The target is a DUF3168 domain-containing protein from Comamonas.

Target sequence: MNPNLIDAALESHLLTLPGAPSIAWEDVAFTPTVGQAYLQVNQLRNTPIDHAESLDVREDRGILQVTVVHPAGSGKVAALDLAHKVAQHFALGTRLEFAGGAVTVYHSPDIGTAYPDEGWLRIPVSIRWTTA

Starting minibinder sequence: NPALPPLSDEALDELFERVRRLWDYLRRRYGISPEDFLSLMANAVRDFPPEWRERFRRFLKDLFAGDPDFTRDFDDRWDRWLRRRR

This is the structural model for those sequences.
Amino acid sequence: MNPNLIDAALESHLLTLPGAPSIAWEDVAFTPTVGQAYLQVNQLRNTPIDHAESLDVREDRGILQVTVVHPAGSGKVAALDLAHKVAQHFALGTRLEFAGGAVTVYHSPDIGTAYPDEGWLRIPVSIRWTTA
Amino acid sequence: NPALPPLSDEALDELFERVRRLWDYLRRRYGISPEDFLSLMANAVRDFPPEWRERFRRFLKDLFAGDPDFTRDFDDRWDRWLRRRR
Repeated sequence: MNPNLIDAALESHLLTLPGAPSIAWEDVAFTPTVGQAYLQVNQLRNTPIDHAESLDVREDRGILQVTVVHPAGSGKVAALDLAHKVAQHFALGTRLEFAGGAVTVYHSPDIGTAYPDEGWLRIPVSIRWTTA
Repeated sequence: NPALPPLSDEALDELFERVRRLWDYLRRRYGISPEDFLSLMANAVRDFPPEWRERFRRFLKDLFAGDPDFTRDFDDRWDRWLRRRR
């Protein structure tokens, strides 16, 4: 399976989030707008799983990490609301088809602990996906 | 949620600009083909109301107008991807 199409499918699905803020794509220049939340994207890939009964069947797994980056100073409710919307958009069982394959979210997204960072509040959302 | 805002020129302009930027990004970062992008877009809009899907189809056809080999059978390509099961 083409790993670029897996990443493209996940990131295309993120762009369909209703009301999504600006997205900082991995390894792409991004300048945050003061006072506006944004999403930071990272693709984290695990070692593929080869199935013993069929040497040509391969299961890839990874994590799409979407970090909500929200202006600090007003508590965490608005940032958590956005994190929950991201998590619901990638709910367990979400299936994204494309030419030559599909990717499935096989675990409910994990909303991590909010932490401050230089005028921002960050909440990581980890979305576990597989190609099986 | 299948409920979308009422169809308006502003809502369409916002959607199409996001889609144009997405295509530029995916093409440049991942080298995906027009056919691959079509498959991603068909998946994204499959559950849209028919009026929204028709406007989206016209937008995509125009987006690829500079690639005549790809667009020769565009409507057939688009319909095939929309009929595929999720």

Every structure and change in binding here is a model's prediction, plausible but never measured.

Problem. The starting binder is the current lead. Its Y30, in helix 1, lies against target N4, D7, A8 and E11, hydrogen bonding to N4 and E11. Should we expect the mutation Y30R to change binding?

Solution. Predicted binding stays about the same, so the lead stands. R30 forms salt bridges with target D7 and E11, but the ring's packing is lost, along with binder Y25's hydrogen bond to E11. Gains and losses may cancel.

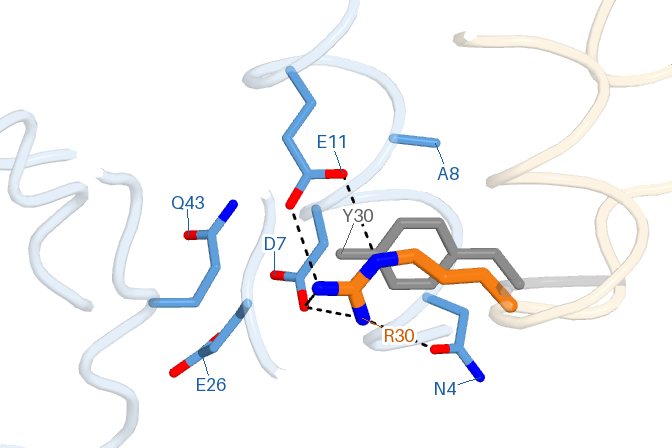
Y30R beside target N4, D7, A8 and E11, with the old side chain gray, the new one orange and target residues blue. Each close-up shows one of several predicted models, with close polar atoms joined by dashes; the text counts only contacts that most of the models share.

Problem. In binder helix 2, S39 touches target F98 and hydrogen bonds to the A99 backbone, while L40 rests against target A8 and A9. Judge S39A+L40F: does predicted binding drop?

Solution. No, it holds steady, and neither mutation is kept. A39 still touches target F98, and F40 reaches further, to S12 and F98. Binder Y25 and Y30 lose their hydrogen bonds to target E11, perhaps offsetting the extra packing.

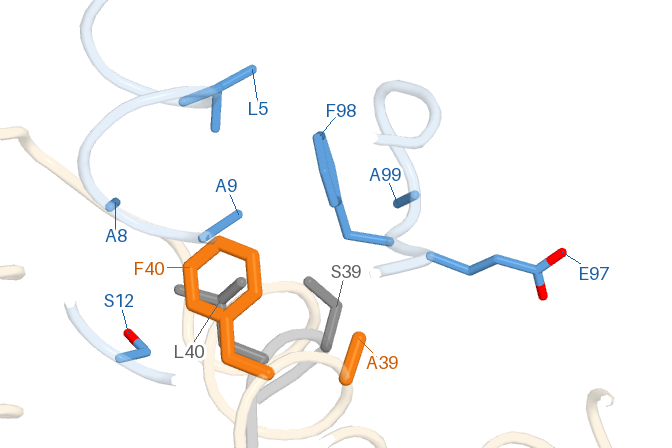
S39A+L40F with target A8, A9, S12, F98 and A99.

Problem. Binder L26, in helix 1, contacts target A8, and I32, in the following loop, grazes target L5 and A8. What does L26I+I32T do to predicted affinity?

Solution. It reduces it, and the candidate is dropped. The model cannot place this binder reliably, so the cause is uncertain. Earlier branching at 26 or polarity at 32 could disturb a nonpolar patch.

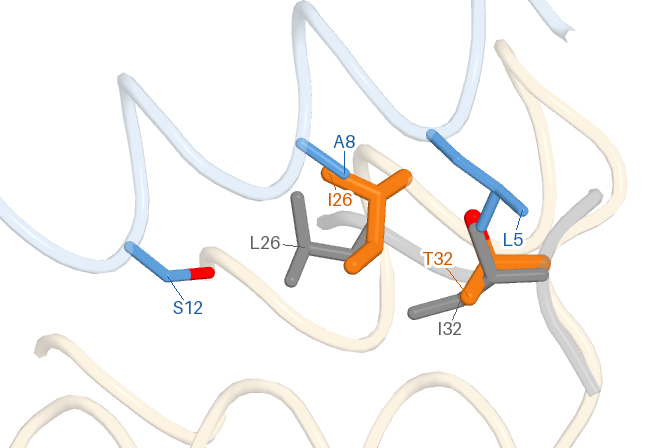
L26I+I32T near target L5, A8 and S12.

Problem. The binder's last residue, R86, only brushes target R95 and E97. How does R86E affect the computed favourability of binding?

Solution. It is essentially unaffected, and the lead is unchanged. E86 makes no lasting contact with the target, suggesting that this tail position is too peripheral for its charge to matter.

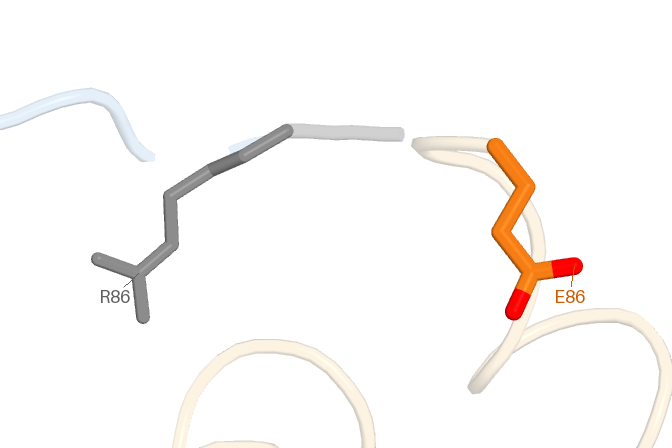
R86E, with the old binder overlaid on the new pose and no target residue near enough to draw.

Problem. Binder S39 offers a small polar side chain to target F98 and the A99 backbone. Should we expect S39F to leave binding intact, or change it?

Solution. The model expects a change for the better, and this candidate becomes the current lead. F39 lies across target E97, F98 and A99, while binder I32 settles against target N4 and A8. Covering this largely nonpolar surface with a ring probably outweighs the lost hydrogen bond.

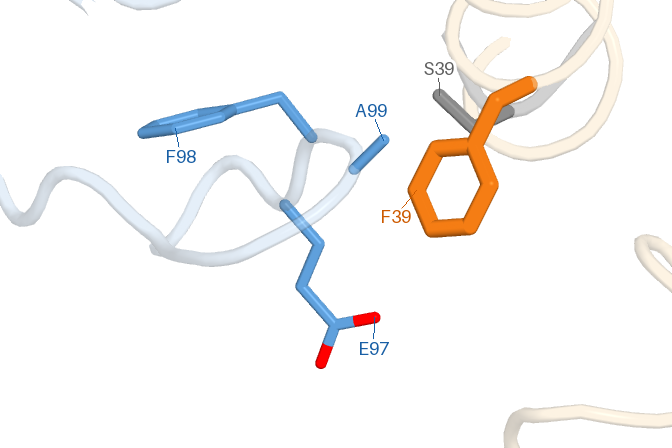
S39F against target E97, F98 and A99.

Problem. Binder L40 now touches target A8, A9 and F98. Judge the L40M variant: does predicted binding drop?

Solution. Yes, steeply, so L40 stays. No dependable pose emerges to explain why. Since phenylalanine was tolerated here alongside S39A, methionine's flexibility is a likelier problem than its size.

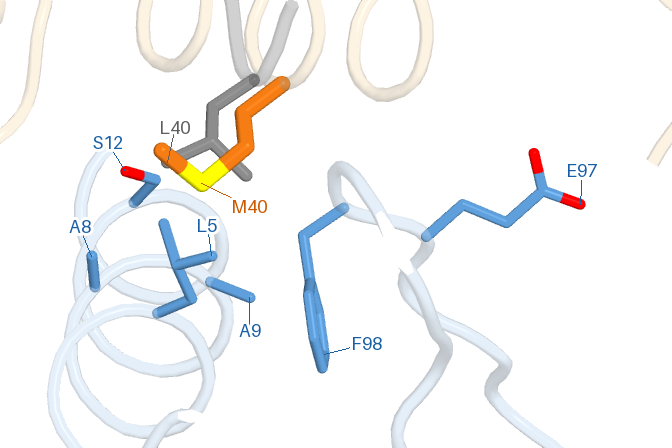
L40M near target A8, A9, S12 and F98.

Problem. Binder R18, in helix 1, touches target L15 and A20 and hydrogen bonds to the A20 backbone. What does R18Q do to predicted affinity?

Solution. It leaves it much as it was, and R18 is retained. Q18 still touches target L15 and bonds to the backbone of P21 and I23, though binder Y25 and Y30 lose hydrogen bonds to target E11. A flexible hydrogen bond donor seems sufficient here, even without a charge.

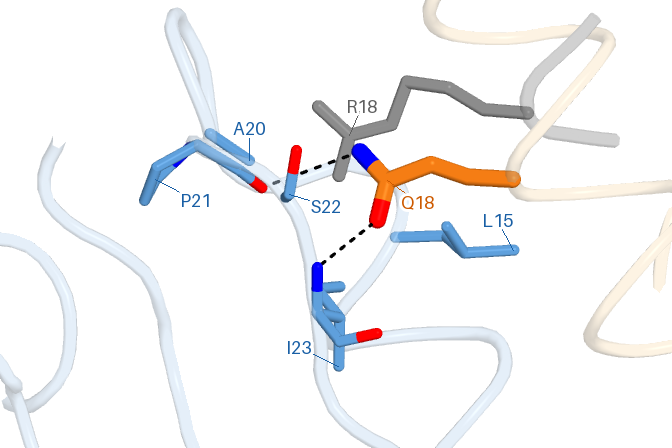
R18Q with target L15, A20, P21 and I23.

Problem. Binder F39 covers target E97, F98 and A99. How is the computed favourability of binding affected by F39Y?

Solution. It hardly moves, so F39 remains. Y39 covers the same residues and its hydroxyl finds no target partner, suggesting that the ring does the work.

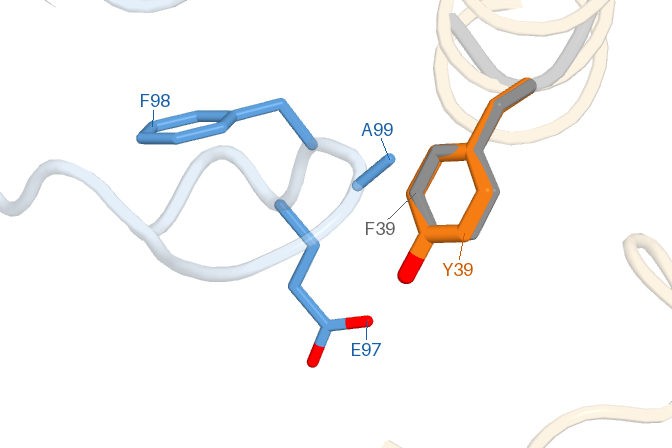
F39Y against target E97, F98 and A99.

Problem. Binder E14, in helix 1, stays clear of the target, while Y30 now hydrogen bonds to target N4, D7 and E11. Should we expect E14D+Y30R to change binding?

Solution. Yes, predicted binding improves, and both mutations enter the current lead. D14 also stays clear, while R30 forms salt bridges with target D7 and E11. A positive charge suits that acidic patch, but Y30R alone made little difference in the starting binder, so the gain cannot be assigned to it.

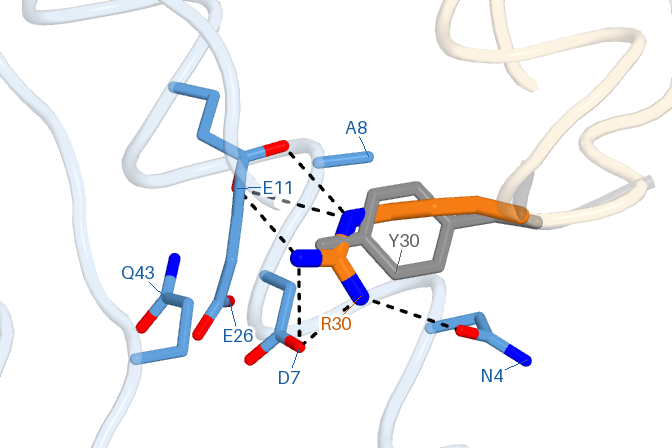
Y30R among target N4, D7, E11 and E26.

Problem. Binder R29, in helix 1, forms a salt bridge with target D27, and A44, in helix 2, just reaches target T16. Judge R29E+A44L: does predicted binding drop?

Solution. No, it climbs, and this candidate takes the lead. L44 rests against target T16, and binder V19 meets target L15. E29 puts a negative charge near target D27, which should be unfavourable. Added nonpolar packing is therefore the likelier benefit, though neither mutation is tested alone.

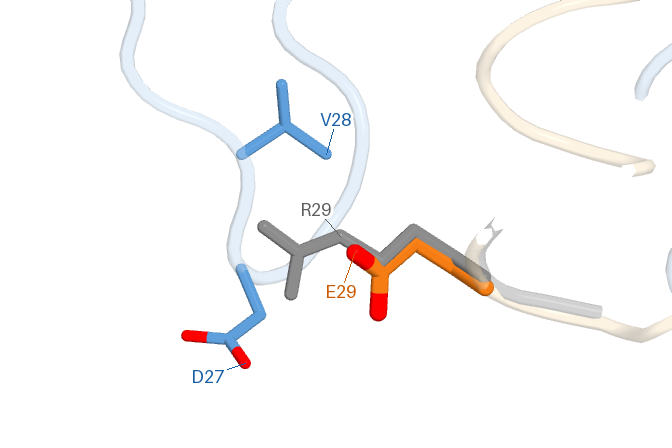
R29E near target D27 and V28.

Problem. In the current lead, binder R18 leans against target L15. What does R18F do to predicted affinity?

Solution. It reduces it sharply, and the mutation is discarded. The pose is too uncertain to interpret. Arginine and glutamine can both bend and donate hydrogen bonds to the nearby target backbone, so a rigid nonpolar ring may be a poor substitute.

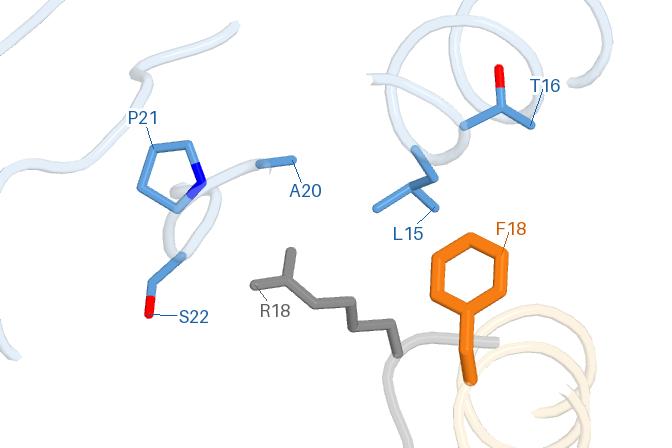
R18F near target L15, A20 and P21.

Problem. Binder F39 still spans target E97, F98 and A99. How does F39R affect the computed favourability of binding?

Solution. It goes down, so F39 stays. R39 touches only target A99 and forms no salt bridge with E97. Losing the ring's contact with F98 is a plausible cause.

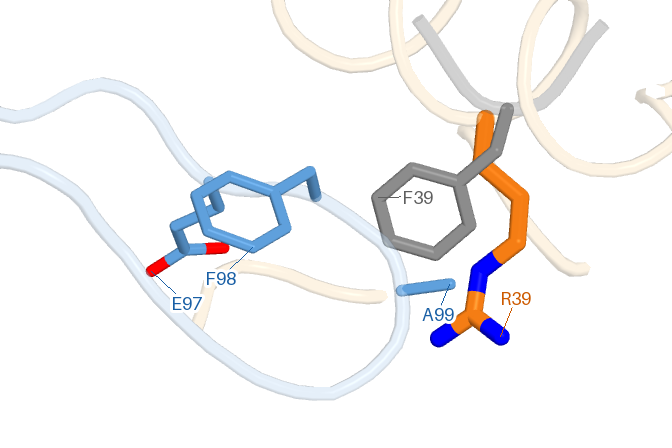
F39R beside target E97, F98 and A99.

Problem. Binder A3, near the N terminus, skims target P18, and R30 now pairs with target D7, E11 and E26. Should we expect A3S+R30Y to leave binding intact, or change it?

Solution. Binding is predicted to stay intact, and the lead stands. S3 remains marginal, while Y30 replaces the salt bridges with packing and hydrogen bonds to target D7 and E11. Either arginine or tyrosine appears able to satisfy these acids.

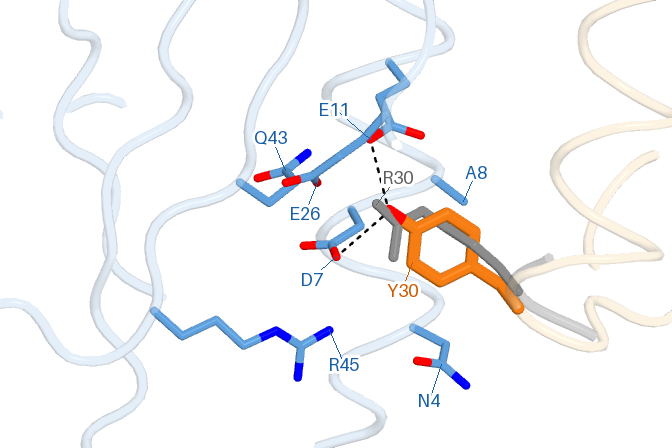
R30Y among target N4, D7, E11 and E26.

Problem. Binder R30 engages target N4, D7, E11 and E26, and F39 covers target E97 through A99. Judge R30Q+F39V: does predicted binding drop?

Solution. Yes, by a wide margin, and neither mutation is kept. Q30 touches only target N4, V39 touches only F98, and binder Y25 loses hold of target E11. Both replacements seem too short for their jobs, but their separate costs are unknown.

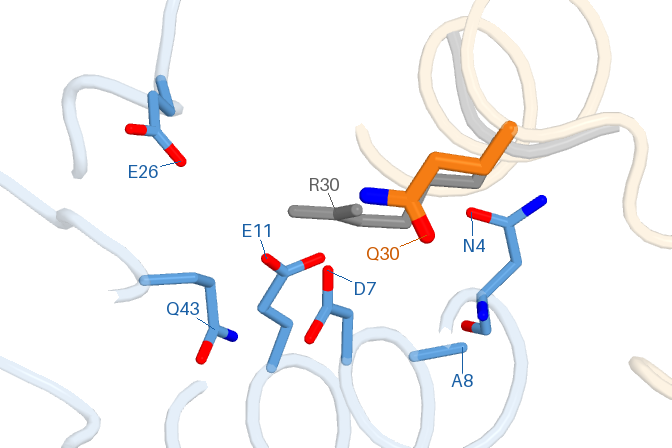
R30Q with target N4, D7, E11 and E26.

Problem. Binder R28, in helix 1, has no consistent target partner, whereas F39 lies along target E97, F98 and A99. What does R28Q+F39E do to predicted affinity?

Solution. It reduces it greatly, so the lead is unchanged. Q28 finds no partner either, and E39 keeps only target A99. Removing the ring and placing an acid near target E97 is the likelier cause, although the pairing prevents proof.

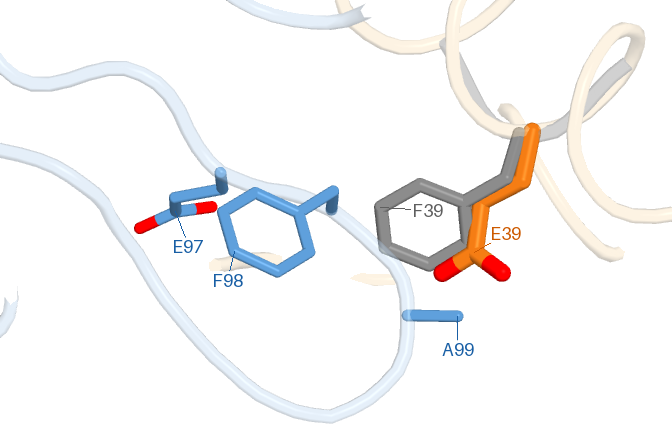
F39E beside target E97, F98 and A99.

Problem. Binder R28 remains out of steady reach of the target. How is the computed favourability of binding affected by R28H?

Solution. It is about the same, and R28 is retained. H28 also makes no lasting contact. This tolerance supports the suspicion that F39E caused the previous candidate's loss.

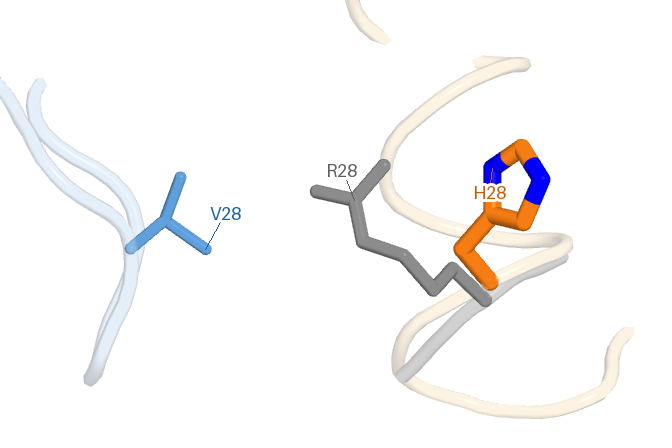
R28H near target V28.

Problem. Binder R18 touches target L15, and binder L26 touches target A8. Should we expect R18V+L26F to change binding?

Solution. The prediction is far worse, and the candidate is set aside. V18 still meets target L15 and F26 reaches A8 and E11, but binder V19, L22 and R30 lose contacts with target L15, S12 and E26, respectively. The larger ring may displace helix 1, or valine may lack the polar reach needed at 18.

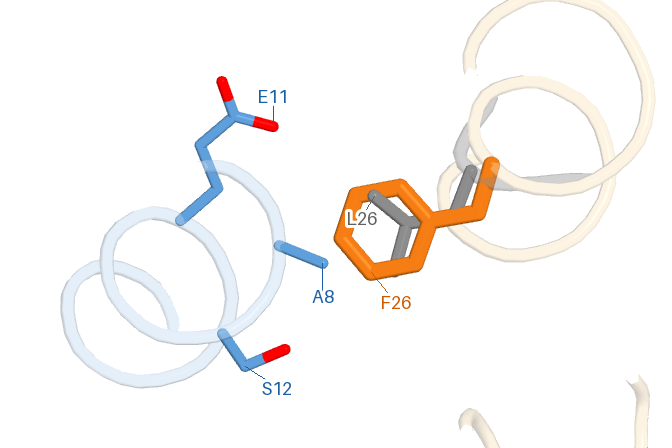
L26F with target A8, E11 and S12.

Problem. Binder V19, in helix 1, contacts target L15, and N43, in helix 2, hydrogen bonds to the backbone of target E97. Judge V19T+N43R: does predicted binding drop?

Solution. No, it climbs substantially, and both mutations are kept. T19 preserves the contact with target L15, while R43 lies along target E97 and forms a salt bridge with it. Binder M41 and L44 also gain target L15, and F48 gains T16. The charge pair and broader packing plausibly explain the gain, though neither mutation is isolated.

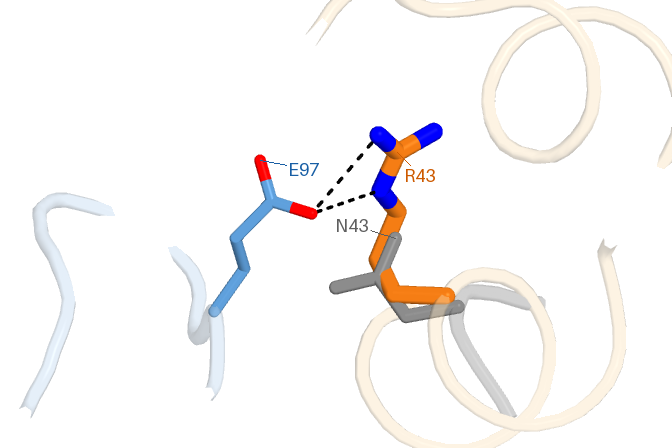
N43R beside target E97.

This last candidate is the best overall, predicted with a confident interface to bind far better than the start. It carries E14D+V19T+R29E+Y30R+S39F+N43R+A44L.

Final sequence: NPALPPLSDEALDDLFERTRRLWDYLRRERGISPEDFLFLMARLVRDFPPEWRERFRRFLKDLFAGDPDFTRDFDDRWDRWLRRRR

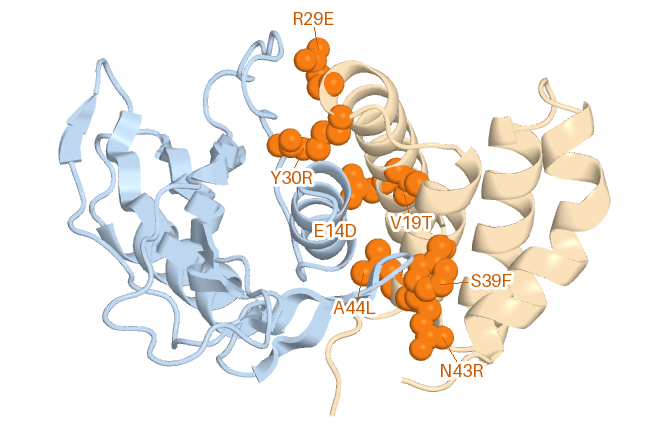
The final complex, with the target pale blue, the binder pale orange and side chains that differ from the start as orange spheres.

The predictions favour nonpolar coverage of the target's helix, bordered by polar partners for its acids. Binder L26, I32 and L40 gather around target A8, while L22, M41, L44 and F48 cover the patch formed by target S12, L15 and T16. Binder position 39 does best with phenylalanine or tyrosine against target F98. Position 30 suits arginine or tyrosine facing target D7 and E11, with binder Y25 also bonding to E11. Position 18 suits arginine or glutamine, able to reach the target backbone around P21. Arginine at 43 complements target E97, though its benefit is seen only together with V19T.

The predictions argue against a charge at binder position 39, methionine at 40 and phenylalanine at 18. Replacing L26, valine at 18 or 39, glutamine at 30 and threonine at 32 also warrant caution, although each fares poorly only as part of a pair. Binder positions 28 and 86 appear to matter little.